# Fitting a Helical Minibinder to a Rhodanese-like Protein

How does a helix grip a surface made largely of loops? This site, on a rhodanese-like protein from Pleurocapsales, mixes exposed backbone, hydrophobic side chains and charged groups. A binder has to cover the greasy parts while compensating the polar ones for the water it displaces.

The target sequence: MSEPKAEAKPILEAKETLSETVPTPPKLTSISSAQALKERLDWGEPALTIIDARDRGAYLEERIMGAMLMSDVNNLSENRDIYVYGKSNEEAAEAANNLRQAGFENVSQLQGGLAGWKAIDGFTEGRAA

The starting binder, 63 residues long: SLAIAERLLRANLRHMLMGGGPSEEEGNKKYKKMFKKFSKQFPEVTEEIGEKIWQEVLEEYRQ

Predicted complex (target, then binder):
């Protein structure tokens, strides 16, 4: 009890008696592992988006299944959870910072990018998949 | 926009099916629960649109 486990809206604390409303997920951290993302996707979480910050050629060749190319994405709600990856951890960090500066509230860098995702048998798509 | 919402729904459904491998009955239950929450954020995705996407994803999975 001494540790806050979430910074979620307190007015919803009383809803935990039934799972009709999905329990509030843990607060999204600024960096996430591929395993953490995979667990949320396997759960069927409807409120997250995967953004690929690489160039279009890399995106078309192979990407995390369902990823959207950053340049093609517009009109997303600023309160959605976003996972972003790039060709390197440095590119992903830059893209995450750009998204946060654009007003997105819940942005996480996916550590290890596509390669880390594939290492845990994450699903991919594209011409090479 | 509607196009982005449809892409998000389709992606989430694909991960759900491939990650869990549910029976068709279990998949339909999970779809209904997910869509109920999804449509709160994207009301432009009607039940008809959602069902069409769900059937397309199911057909892909059966292949």
């Amino acid at each position: 009890m001494s540790e806050p486990k979430a910074e979620a809206k307190p007015i919803l604390e009383a809803k935990e008696t039934l799972s009709e409303t999905v329990p509030t997920p843990p607060k999204l951290t600024s960096i996430s592992s591929a395993q953490a993302l995979k667990e949320r996707l396997d759960w069927g979480e409807p409120a997250l988006t995967i953004i690929d910050a690489r160039d279009r050629g890399a995106y078309l060749e192979e990407r995390i299944m369902g990823a959207m190319l950053m340049s093609d994405v517009n009109n997303l709600s600023e309160n959605r959870d976003i996972y972003v990856y790039g060709k390197s951890n440095e590119e992903a960090a830059e893209a995450a910072n750009n998204l946060r500066q654009a007003g997105f509230e819940n942005v996480s860098q996916l550590q290890g990018g596509l390669a880390g995702w594939k290492a845990i048998d994450g699903f991919t798509e594209g011409r090479a998949a | 926009s509607l196009a982005i919402a449809e892409r998000l729904l389709r992606a989430n459904l694909r991960h759900m099916l491939m990650g869990g491998g549910p029976s068709e009955e279990e998949g339909n239950k999970k779809y209904k629960k997910m869509f109920k929450k999804f449509s709160k954020q994207f009301p432009e995705v009607t039940e008809e649109i959602g069902e069409k996407i769900w059937q397309e994803v199911l057909e892909e999975y059966r292949q």

Nothing here is measured: every structure is computed, and every effect on binding is a prediction drawn from the modelled interface. Each design makes one edit to the current lead, which at first is the starting binder.

## 1. S1->D

Binder S1, at the start of the chain, has no steady contact with the target. What is the net effect of S1->D on binding? None is predicted.

The aspartate only grazes target N75, probably too lightly to matter. The current lead stays.

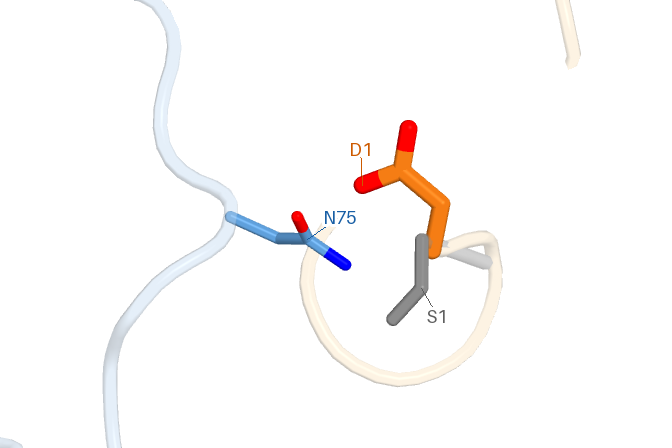
S1->D beside target N75, with the old side chain in gray, the new one in orange and the target residue in blue. These views use one predicted model apiece and draw its polar contacts as dashes; the text follows the consensus of the predictions, so the two can differ.

## 2. M18->F

M18, in the binder's first helix, rests against target M65 and F123. Is M18->F bad news for binding? No, the prediction is good news.

The phenylalanine keeps the contact with target F123 but gives up M65. Aromatic rings can pair well, though the contacts alone do not explain the gain. This design becomes the current lead.

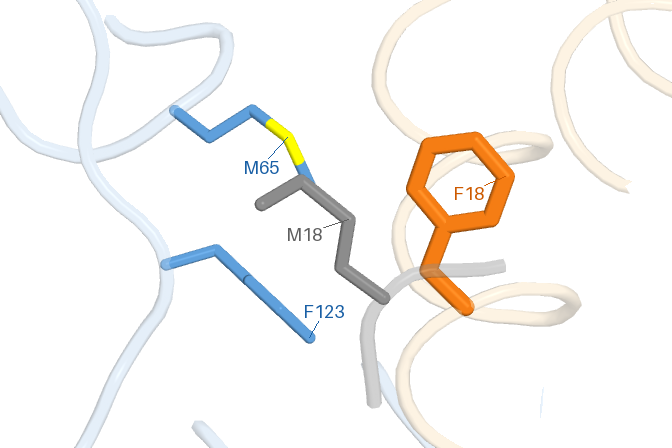
M18->F with target M65 and F123.

## 3. N12->Q

Binder N12, also in the first helix, hydrogen-bonds to the backbone of target L48. Does N12->Q leave binding intact? No, it is predicted to impair it.

The glutamine bonds to the backbone of target E45 instead, and binder R7, L8 and A11 lose their packing against target M68, T49 and G66, respectively. The extra methylene seems to carry the amide to a different partner and unsettle the helix.

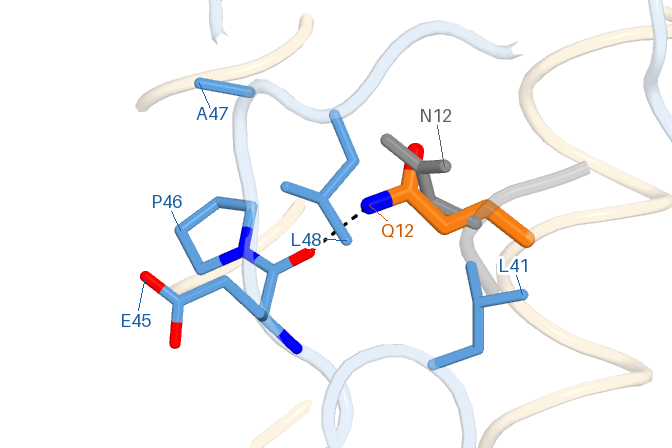
N12->Q among target L41, E45, P46, A47 and L48.

## 4. K30->N

K30, in the binder's second helix, lies against target W43 and hydrogen-bonds to its backbone. Is the effect of K30->N on affinity positive, negative or null? Strongly negative, by prediction.

The binder can no longer be placed on the target with confidence. Asparagine is uncharged and much shorter, so it probably cannot supply lysine's reach or its packing.

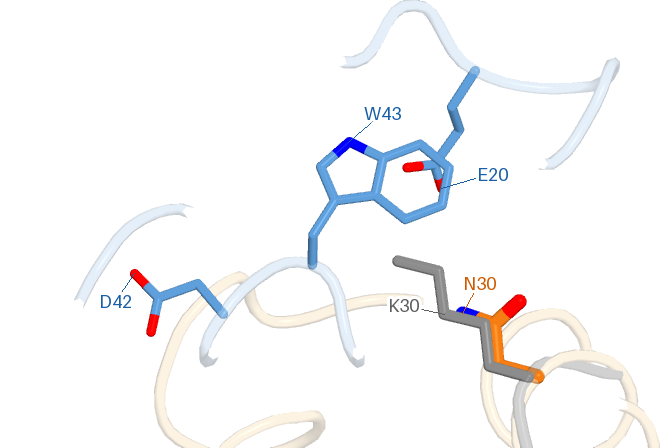
K30->N laid onto the earlier design's pose, with target E20, D42 and W43.

## 5. R14->I

In the first helix, binder R14 leans on target M65 and forms a salt bridge with target E125. Is the R14->I design predicted to be the better binder? No, it is predicted to be far worse.

No reliable bound arrangement emerges. Isoleucine offers hydrocarbon but cannot pair with a carboxylate, which suggests that arginine's length and charge both matter here.

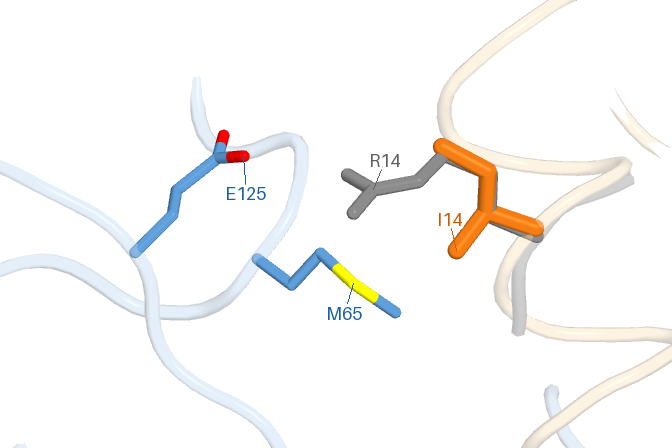
R14->I laid onto the earlier design's pose, with target M65 and E125.

## 6. L8->K

Binder L8, in the first helix, nestles against target T49 and M68. With L8->K, does the binder become less sticky? Yes, it is expected to be less sticky.

The binder adopts a different pose, with the lysine against target D42. A charge is costly to bury where leucine sits, and that may drive the move toward an acidic partner.

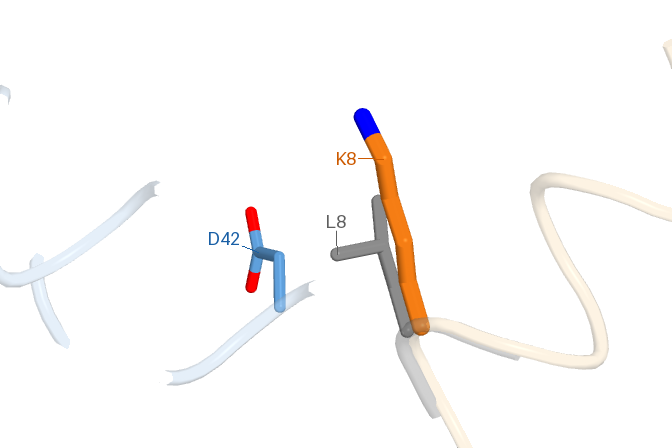
L8->K near target D42, with the old binder laid onto the new pose.

## 7. H15->L

From the first helix, binder H15 fits among target L41, M65 and W117 and hydrogen-bonds to the M65 backbone. What is the net effect of H15->L? A large predicted loss in binding.

The binder's placement becomes uncertain. Hydrophobic neighbors might seem to invite leucine, but it lacks the flat ring and probably leaves the backbone group without a partner.

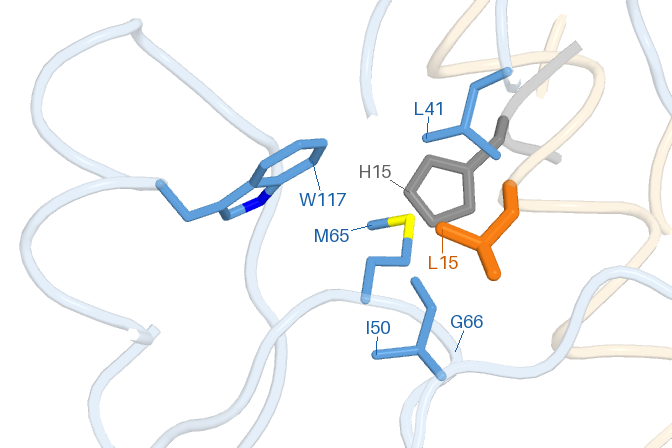
H15->L among target L41, I50, M65, G66 and W117.

## 8. G21->K

G21 sits in the loop between the binder's helices and makes no lasting contact with the target. May I ask whether G21->K is bad news for binding? No, it is very good news, a large predicted gain.

The lysine makes no lasting contact either, so the contacts do not explain this. Altered loop preferences or long-range attraction to the target's acidic groups are possibilities. The current lead now carries F18 and K21.

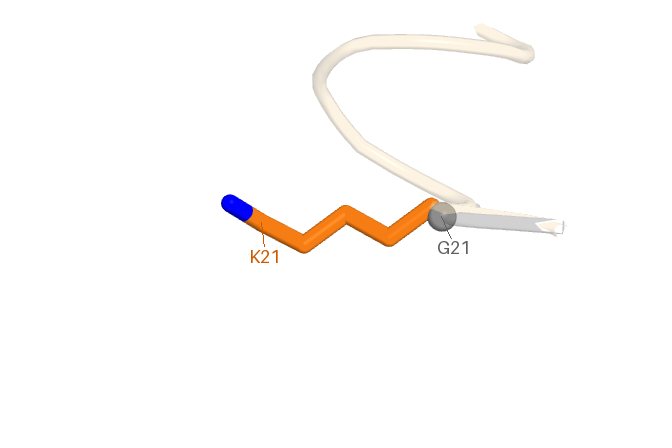
G21->K, with no target residue close enough to be drawn.

## 9. Q41->F

Binder Q41, in the second helix, hydrogen-bonds to target R80. Does binding come through Q41->F intact? No, modelled binding suffers.

The ring spreads over target A47, S77, N79 and R80, but the hydrogen bond is gone. On this mostly polar patch, broader contact apparently does not replace a polar partner.

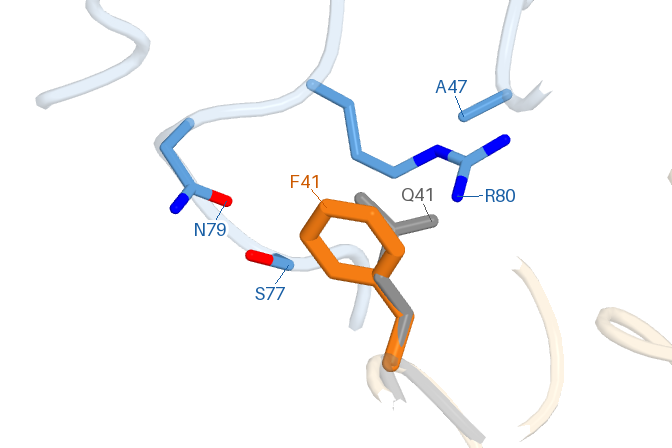
Q41->F with target A47, S77, N79 and R80, the old binder laid onto the new pose.

## 10. G19->N

G19, at the end of the binder's first helix, just brushes target D42 and F123. Is the effect of G19->N positive, negative or null? Negative, with a steep fall in predicted affinity.

The asparagine only skims target K38 and F123, while binder N12 and K30 lose their hydrogen bonds to the backbone of target L48 and W43. Glycine may allow a close approach or a backbone turn on which those distant bonds depend.

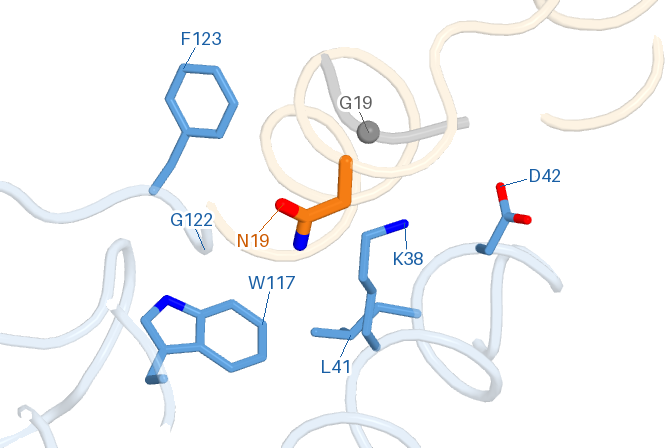
G19->N among target K38, L41, D42, W117, G122 and F123.

## 11. K30->W

Recall that binder K30 both lies against target W43 and bonds to its backbone. Does K30->W make the better binder? No, it is predicted to be much worse.

The tryptophan keeps that hydrogen bond and touches target K15, W43 and G44, so lost contacts are not the explanation. Like asparagine, it removes a positive charge from beside a target stretch that includes acidic D42 and E45, and its bulk may add to the cost.

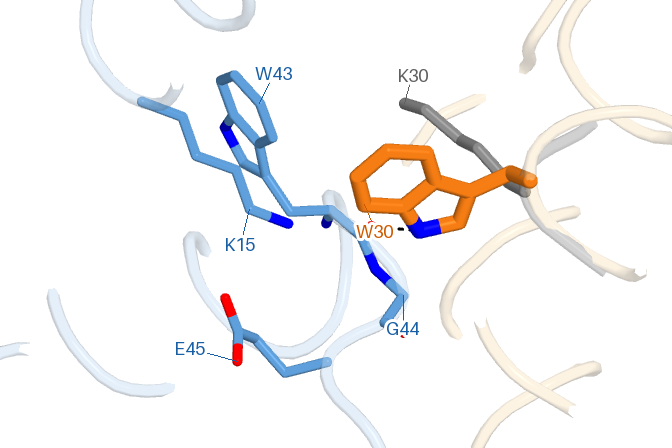
K30->W with target K15, W43, G44 and E45, the old binder laid onto the new pose.

## 12. R7->K

Binder R7, in the first helix, hydrogen-bonds to target Y59 and rests on target M68. Can you tell me whether R7->K makes the binder less sticky? No, it is computed to be about equally sticky.

The lysine hardly reaches either target residue, which suggests that arginine's contacts here contribute little, at least while the charge is kept. The current lead retains R7.

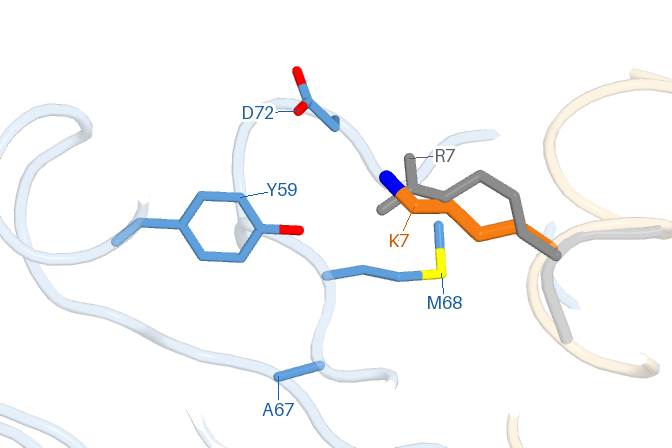
R7->K with target Y59, A67, M68 and D72.

## 13. K30->M

Binder K30 still holds target W43 through packing and a backbone hydrogen bond. What is the net effect of K30->M? A net loss in predicted binding.

Methionine preserves the packing but not the hydrogen bond. The loss is milder than with asparagine or tryptophan, so a slim, flexible chain appears to do part of the job, with lysine's charged tip doing the rest.

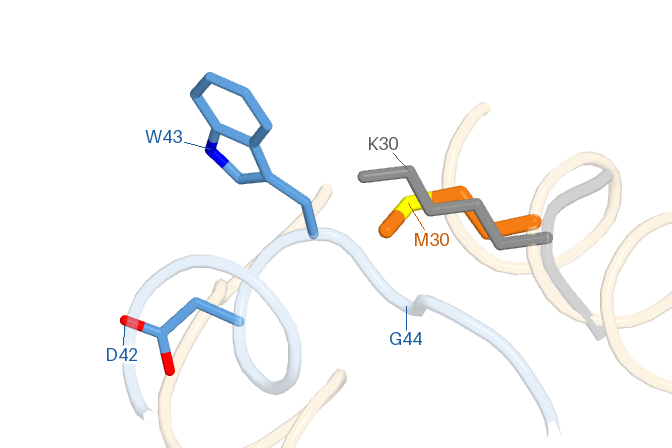
K30->M with target D42, W43 and G44.

## 14. F18->I

In the current lead, binder F18 sits against target F123. Is F18->I bad news for binding? No, the prediction is neither good nor bad.

Isoleucine touches both target M65 and F123, so an aromatic ring seems unnecessary for covering this patch. With no gain, the current lead keeps F18.

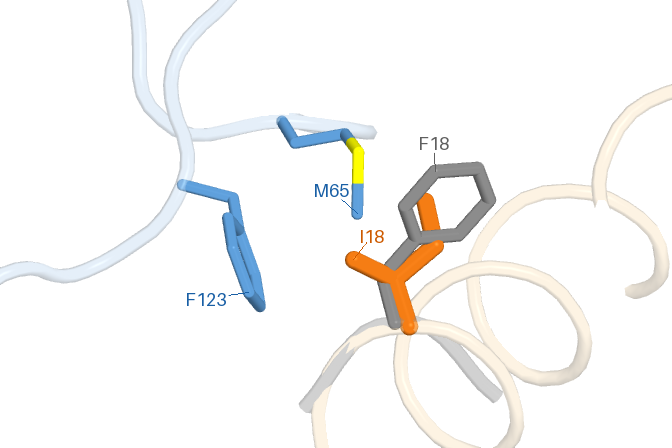
F18->I with target M65 and F123.

## 15. Q41->E

Binder Q41 offers target R80 a hydrogen bond from a neutral amide. Does Q41->E leave binding intact? Yes, and it is predicted to improve it.

The glutamate forms a salt bridge with target R80, hydrogen-bonds to target S77 and lies against both, although binder F42 loses its contact with R80. A complementary charge on a side chain of nearly the same shape probably supplies what phenylalanine at position 41 could not. E41 joins F18 and K21 in the current lead.

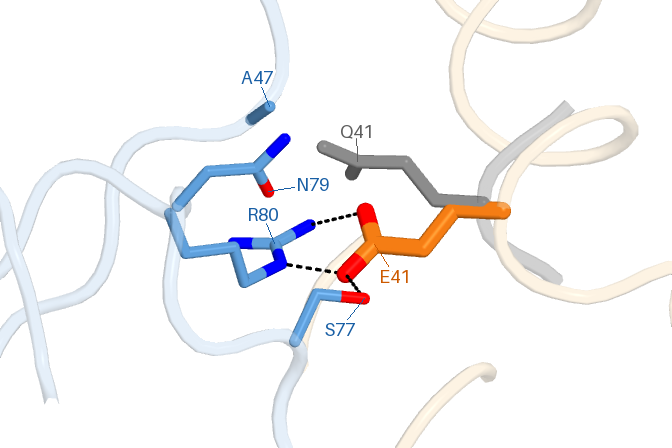
Q41->E with target A47, S77, N79 and R80.

## 16. F18->M

Binder F18 still rests on target F123. Is the effect of F18->M, which restores the starting residue, positive, negative or null? Essentially null for predicted affinity.

Methionine again touches target M65 and F123. Phenylalanine's earlier advantage does not show with K21 and E41 present, so it may depend on the rest of the binder or reflect variation between predictions. The current lead is unchanged.

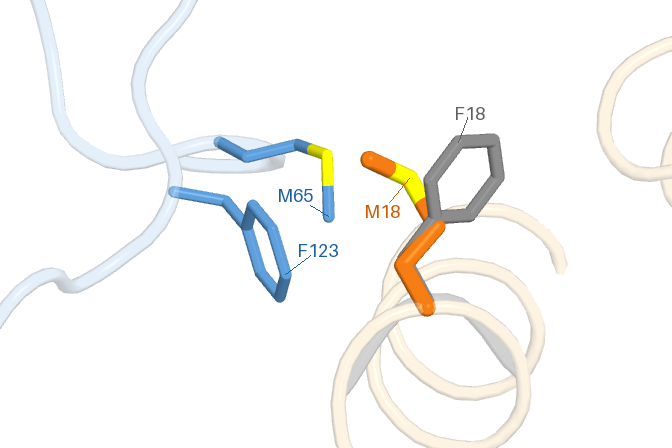
F18->M with target M65 and F123.

## What does this target want?

The best design overall combines M18->F, G21->K and Q41->E. It is predicted to bind far better than the starting binder, and its interface is modelled with confidence.

Its sequence: SLAIAERLLRANLRHMLFGGKPSEEEGNKKYKKMFKKFSKEFPEVTEEIGEKIWQEVLEEYRQ

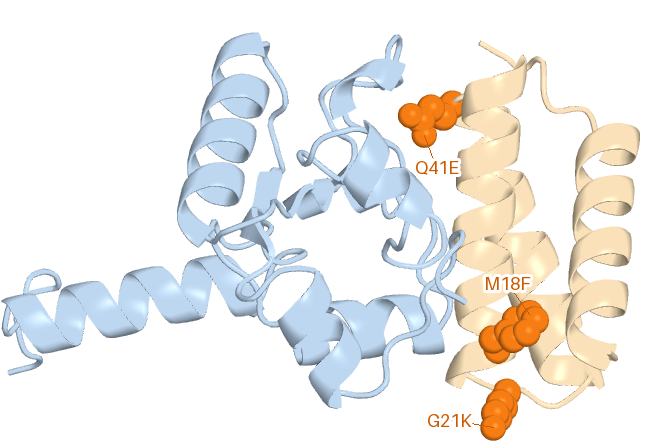
The whole final complex, with the target in pale blue, the binder in pale orange and the side chains that differ from the start as orange spheres.

The predictions favor a first helix that combines packing with well-placed polar groups. Binder H15 fits among target L41, M65 and W117 while bonding to backbone, binder N12 has the length to meet the backbone of target A47 and L48, and binder R14 pairs with target E125. Leucine is preferred to lysine at binder position 8. Position 18 accepts phenylalanine, isoleucine or methionine against target F123, and position 7 takes arginine or lysine.

On the second helix, they favor lysine at binder position 30, against target W43, and glutamate at 41, facing target S77 and R80. Near the turn, they favor glycine at 19 and lysine at 21, though direct contacts explain neither.

They disfavor swapping binder R14, H15, K30 or the polar residue at 41 for hydrophobic side chains, even ones that touch more of the target. Lengthening N12, shortening K30, putting a positive charge at 8 and giving position 19 an asparagine are also predicted to weaken binding.